# A nanobody against an Arthrobacter DUF559 protein

The target is a DUF559 domain-containing protein from an unclassified Arthrobacter.

Target sequence, possibly a single domain: MAVINFASDLSGSAGESISRAKMFQFGFPAPVLQQPFVLRDRRKAKVDFWFEEQRVVGEFEGKGKYLRADGGAGLSIQQRVMKEKAREDQIRAQGVGFVRWEWDEMMNRQQFIHLLRRAGLPRK

Starting nanobody, numbered sequentially along the chain: DVQLVESGGGLVQAGGSLRVSCAASGRTSSINIMGWFRQAPGKEREFVAAINWYNGLTYYADSVKGRFTISRDSAKNTVYLQMNSLKPEDTAVYYCAANKINIYLGAIEPEDLDYWGQGTQVTVSS

All structures and mutational effects described here come from computation, not from experiment.

## The CDR2 and CDR3 contact surfaces

Round 1 introduces L57R/N102H into the starting nanobody and is predicted to improve binding. In CDR2, L57 only grazes the target's helical residue A93, whereas R57 rests against it. In CDR3, N102 lies against target F37 and forms a backbone-to-backbone hydrogen bond with target V38. H102 keeps these contacts and also reaches target Q35 and W50, plausibly because its flat ring suits this aromatic patch. Either mutation could supply the gain. The double mutant becomes the parent, the best design so far, on which further mutations are made.

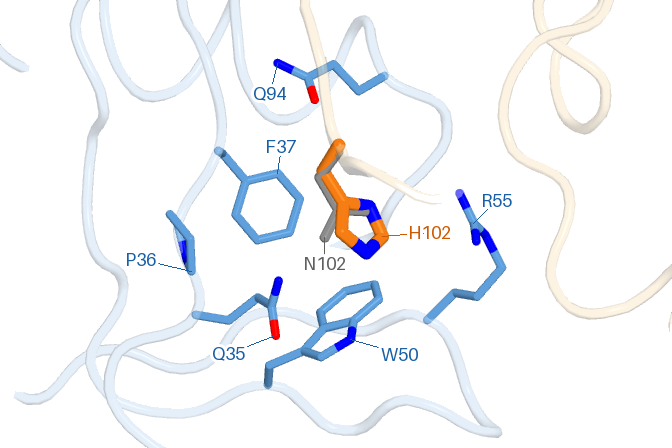
N102H near target Q35, F37 and W50, with the old side chain in gray, the new one in orange and target residues in blue. Dashes in these pictures mark polar contacts in a single prediction; the text counts only contacts that most of the models share.

In round 2, I108L/L113V scores above the parent. Both are exchanges between hydrophobic residues in CDR3. I108 just brushes target R42, L108 makes no lasting contact, and position 113 has none before or after. The contacts do not explain the gain, which might come from the way the loop supports itself. Both mutations are carried forward.

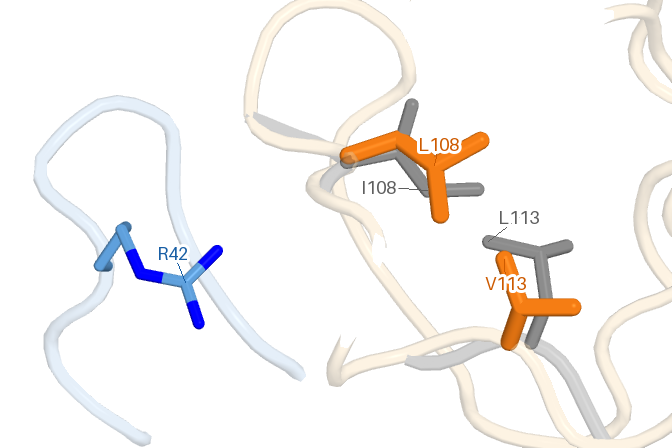
I108L/L113V, shown with target R42.

## CDR3 around target R40 and R42

Round 3 tests D112S, which is predicted to be severely deleterious. In the parent, D112 of CDR3 forms a salt bridge with target R42. Serine is shorter and uncharged, and the variant has no reliably modelled binding mode. Since this is the only mutation, the result suggests that the charge pair helps anchor the loop. D112 stays.

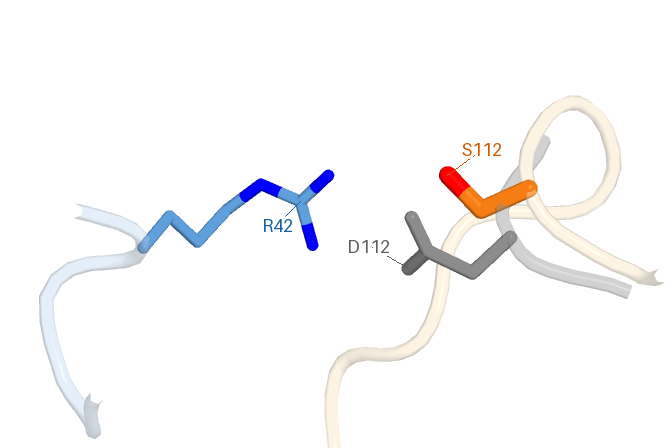
D112S beside target R42, with the variant overlaid on the parent's pose.

R57Y/A107G, in round 4, scores far below the parent. Binder R57 normally touches target A93, while A107 sits against target R40 and hydrogen bonds through its backbone to R42. The variant cannot be placed on the target with confidence. Glycine removes a methyl group and may loosen CDR3, but the tyrosine could also be responsible. Neither is kept.

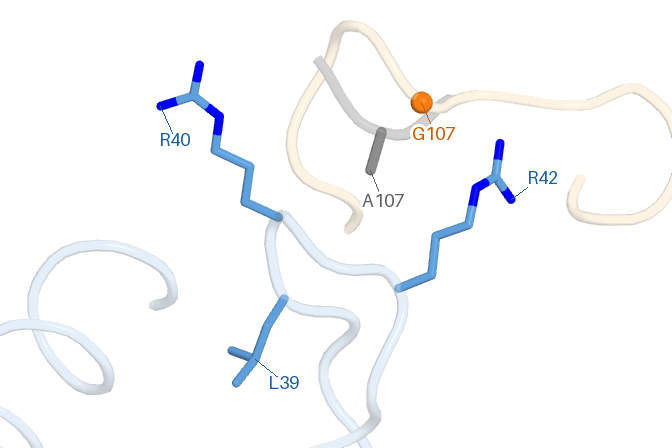
A107G among target L39, R40 and R42.

Round 5 combines N52K/A107L and is predicted to impair binding greatly. N52 in CDR2 hydrogen bonds to the backbone of target Q94, a job that the longer, charged lysine may be unable to do from the same place. Leucine adds bulk where binder A107 meets target R40. With no dependable model of the complex, the two effects cannot be separated, and the pair is dropped.

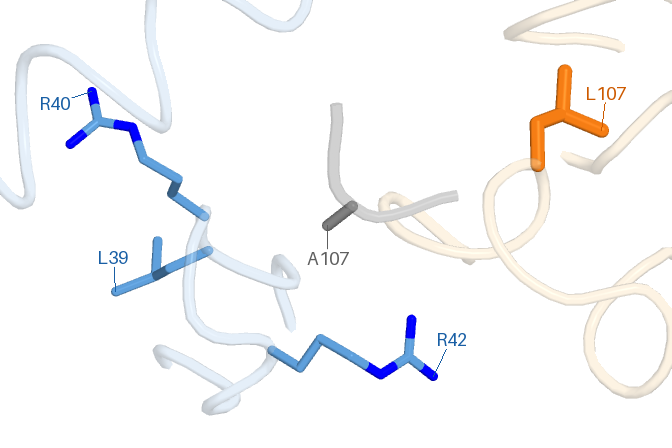
A107L near target L39, R40 and R42, superimposed on the parent's pose.

## The helix end and the aromatic patch

In round 6, N55Q is predicted to be highly damaging. N55 in CDR2 hydrogen bonds to the backbone of target A93 and lies against G95, just past the helix. Q55 still touches G95, but its hydrogen bond shifts to the G95 backbone. The amide is the same and reaches only one methylene farther, so the geometry of the bond appears to matter. The parent keeps asparagine.

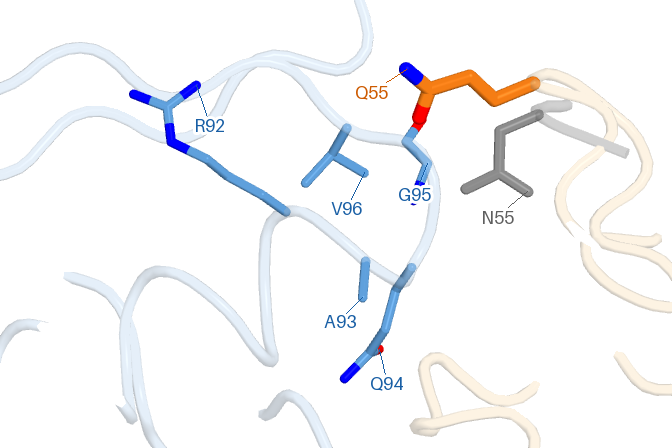
N55Q beside target A93, Q94 and G95.

Round 7 makes H102N/V113F, and the result scores well below the parent. Returning to asparagine preserves the contacts with target F37 and the V38 backbone but gives up Q35 and W50. Neither valine nor phenylalanine at binder position 113 engages the target steadily. The loss fits a useful role for the histidine ring, although the bulky F113 could also disturb CDR3. Both mutations are discarded.

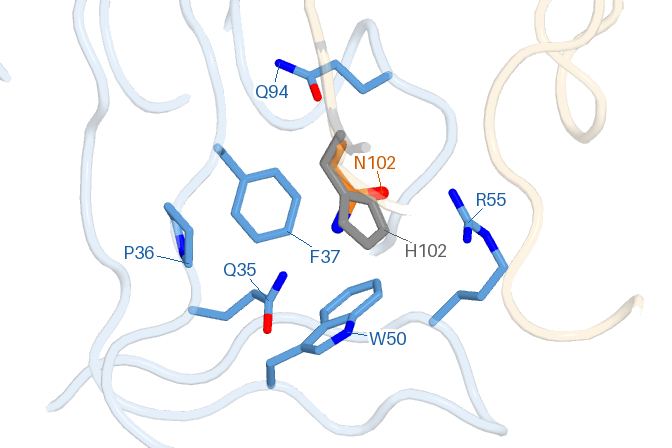
H102N against target Q35, F37 and W50.

## CDR3 along the target's V38 to R42 segment

Round 8, I103V/A107T, is predicted to be strongly deleterious. Like isoleucine, V103 touches target V38 and makes a backbone hydrogen bond to Q94. T107 retains alanine's contact with target R40 and its backbone bond to R42, and now leans on R42 as well. These contacts offer no clear reason for the drop. A looser fit by the smaller valine or a poorly accommodated threonine hydroxyl might contribute. The parent is unchanged.

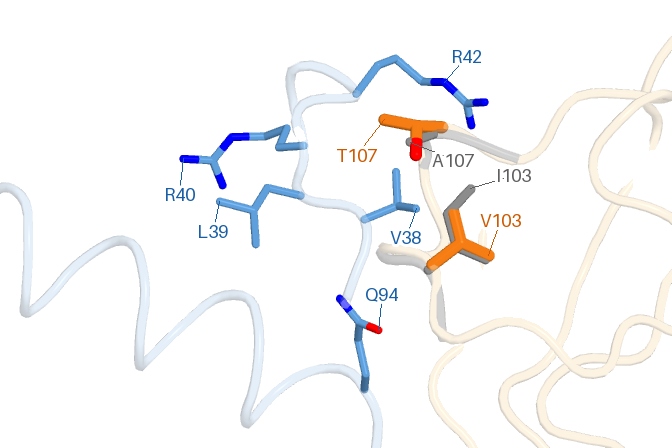
I103V/A107T with target V38, R40, R42 and Q94.

Y104F/A107D follows in round 9 and is predicted to impair binding markedly. Binder Y104 pairs its backbone with target V38 and nestles against L39, R40, Q90 and A93. F104 keeps V38, R40 and A93, but loses L39 and Q90 while picking up Q94. D107 holds the backbone bond to target R42 yet no longer rests on R40, and it forms no salt bridge with either arginine.

Farther away, binder R57 loses target A93 and binder H102 loses target Q35, suggesting that the nanobody sits differently. Either mutation could cause this, and neither is retained.

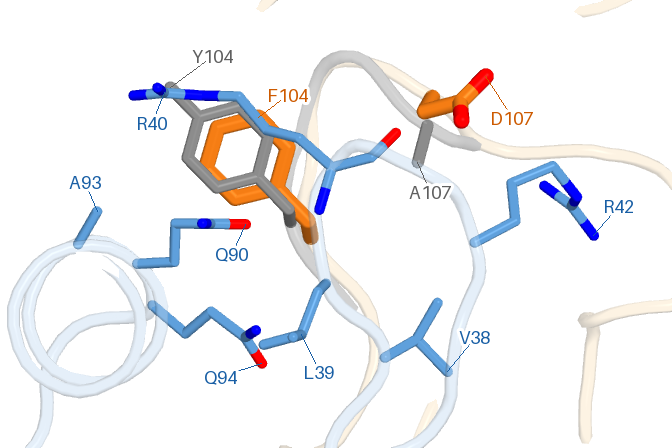
Y104F/A107D with target V38, L39, R40, R42, Q90, A93 and Q94.

Round 10 tests A107V alone, and it is predicted to be neutral. Valine keeps the contact with target R40 and the backbone bond to R42, and adds packing against R42. There is evidently room for a small branched side chain, though the extra contact brings no clear gain. Because valine and threonine are similar in shape, branching alone is unlikely to explain round 8. The parent keeps A107.

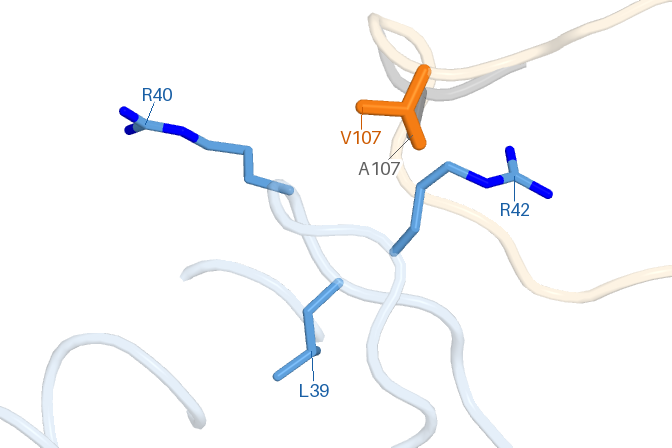
A107V next to target L39, R40 and R42.

In round 11, H102R/A107E scores far below the parent. Arginine replaces the compact ring that meets target Q35, F37 and W50 with a long, charged chain. Glutamate replaces the methyl group beside target R40. An acid near R40 and R42 might seem complementary, but the variant yields no trustworthy binding mode, so neither mutation can be judged separately. Both are set aside.

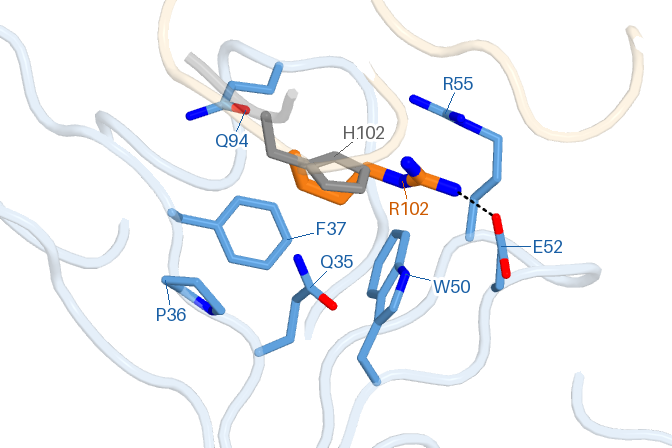
H102R near target Q35, F37, W50 and R55.

## Aromatic and polar contacts across the loops

Round 12 brings Y104D/D112R, which is predicted to be very damaging. Aspartate removes the binder ring that spans target L39, R40, Q90 and A93. Arginine at binder position 112 puts a positive charge where the salt bridge to target R42 was. No confident complex emerges. Either change could be enough, and the parent stands.

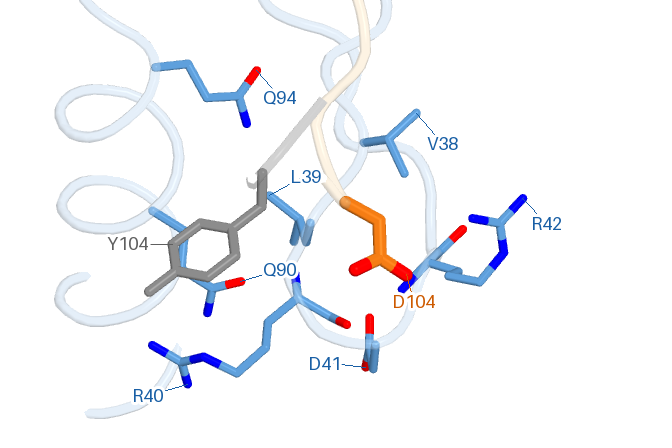
Y104D overlaid on the parent's pose, near target V38, L39, R40 and Q90.

For N32W/D112A, in round 13, the predicted effect is strongly deleterious. N32 in CDR1 hydrogen bonds to target R55, and tryptophan is much larger and lacks its amide oxygen. Alanine removes the charge that pairs with target R42. The variant's placement is unresolved. Since losing D112 was sufficient for such a result in round 3, this says little about tryptophan itself. Neither mutation goes forward.

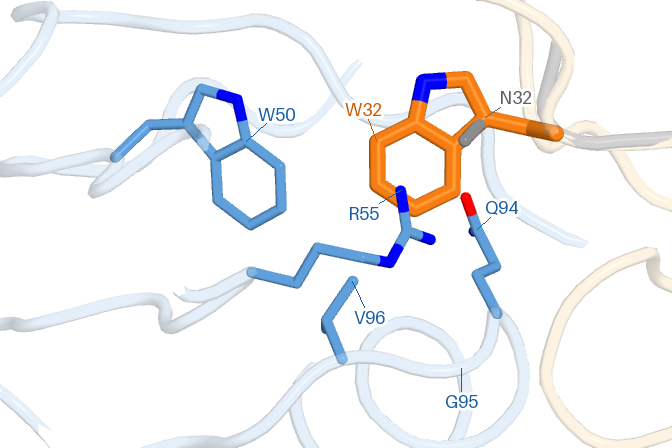
N32W near target W50, R55 and Q94, laid onto the parent's pose.

R57F, the mutation of round 14, is predicted to be tolerated, scoring about level with the parent. Phenylalanine rests on target A93, as arginine does. This contact therefore seems to need a nonpolar surface, which arginine's stem also offers, more than a positive charge. Tolerance of a ring turns suspicion in round 4 toward A107G, without clearing tyrosine's hydroxyl. R57 remains.

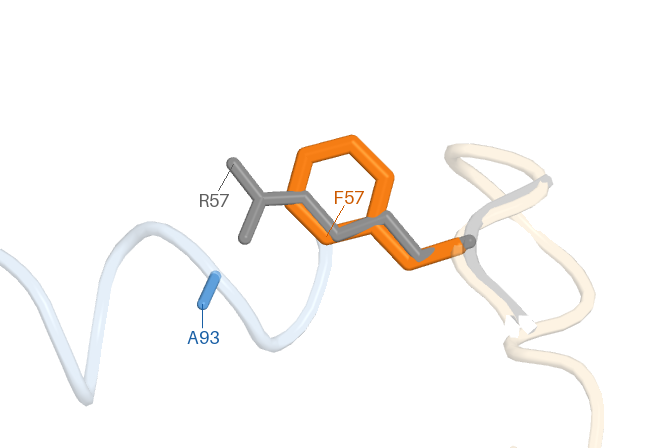
R57F beside target A93.

Round 15 pairs Y104R/D112R and is predicted to impair binding severely. The binder trades both its tyrosine ring and its salt-bridging acid for positive charges, facing a segment that already carries target R40 and R42. Repulsion and lost packing are both plausible causes, but the model gives no credible arrangement in which to examine them. The parent is retained.

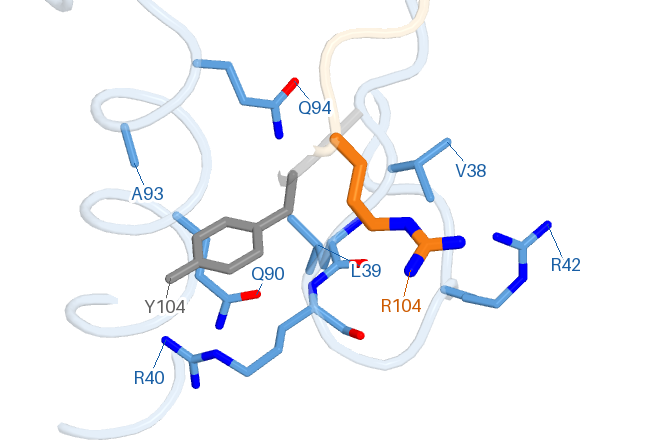
Y104R superimposed on the parent's pose, with target L39, R40, R42, Q90 and A93.

In round 16, R57M/D112G scores far beneath the parent. Methionine could in principle provide the nonpolar contact that binder R57 makes with target A93. Glycine, however, cannot form the salt bridge to target R42, and the binding mode again becomes uncertain. The loss of D112 is the likelier cause, though methionine is not tested alone. The pair is not kept.

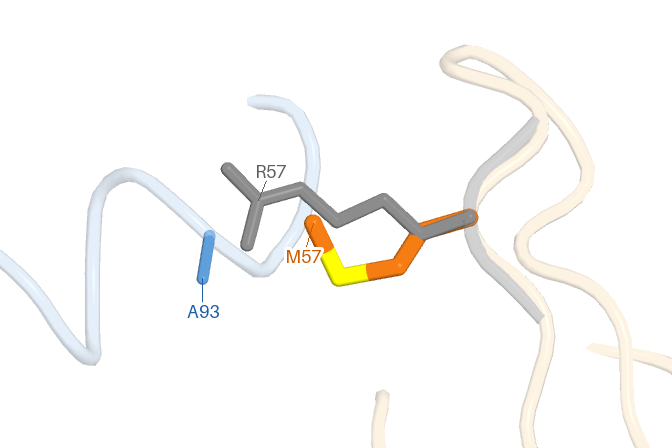
R57M near target A93, with the variant placed in the parent's pose.

## The base of CDR3 and the CDR2 tip

Round 17 introduces N99V, which is predicted to be beneficial. This position lies near the start of CDR3, and neither asparagine nor valine makes a persistent contact with the target, so contacts do not account for the gain. Valine favors an extended backbone and may help hold the loop in a suitable shape. The variant becomes the parent.

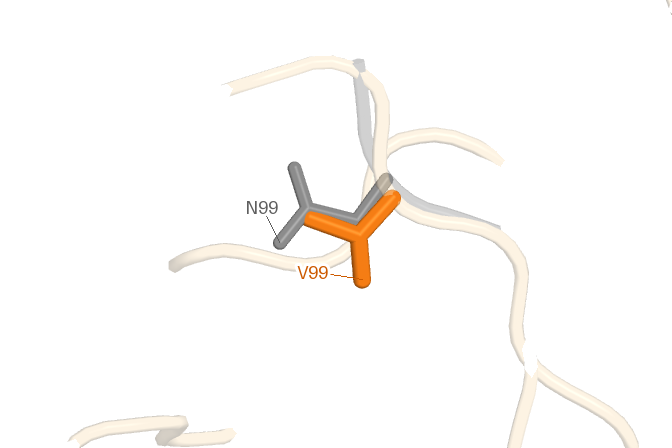
N99V, with no target residue close enough to be drawn.

In round 18, Y54F is predicted to be neutral. Both rings lie against target R55, which suggests that the hydroxyl at this CDR2 position is dispensable. Elsewhere, a hydrogen bond that the current parent makes from binder Y104 to target R40 disappears, with little overall effect. The parent keeps Y54.

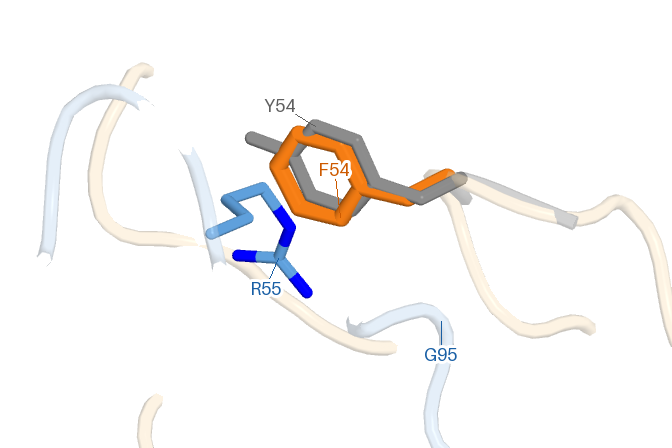
Y54F beside target R55 and G95.

## What the target asks of a binder

The best design is the round 17 variant, carrying L57R/N99V/N102H/I108L/L113V. It scores far above the starting nanobody, and its interface is predicted with confidence.

Final sequence: DVQLVESGGGLVQAGGSLRVSCAASGRTSSINIMGWFRQAPGKEREFVAAINWYNGRTYYADSVKGRFTISRDSAKNTVYLQMNSLKPEDTAVYYCAAVKIHIYLGALEPEDVDYWGQGTQVTVSS

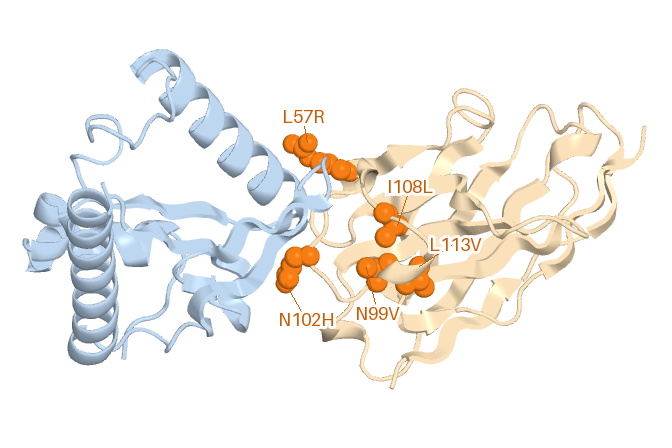
The final complex, with the target in pale blue, the binder in pale orange and side chains that differ from the start as orange spheres.

The predictions favor a CDR3 that pairs its backbone with target V38, through H102 and Y104, and presents acids to target R42. Both E109 and D112 form salt bridges there in the final model, and every variant lacking D112 falls sharply. Histidine at binder position 102 covers the Q35, F37 and W50 patch, I103 meets V38, and Y104 spans L39, R40, Q90 and A93. The evidence for these three side chains comes from paired mutations and is less direct. At binder position 107, small nonpolar alanine or valine fits beside target R40.

In the other loops, the models favor short amides: binder N55 for the target A93 backbone and, with less direct support, N52 for the Q94 backbone and N32 for R55. Either tyrosine or phenylalanine serves at binder position 54, and arginine or phenylalanine at 57. Residues without steady target contacts matter too, as V99 and the L108/V113 pair show.

The predictions argue most clearly against removing the acid at binder position 112 or lengthening N55 to glutamine. They also counsel caution over charged replacements at 102, 104 and 107, and over assuming that an added contact makes a better binder.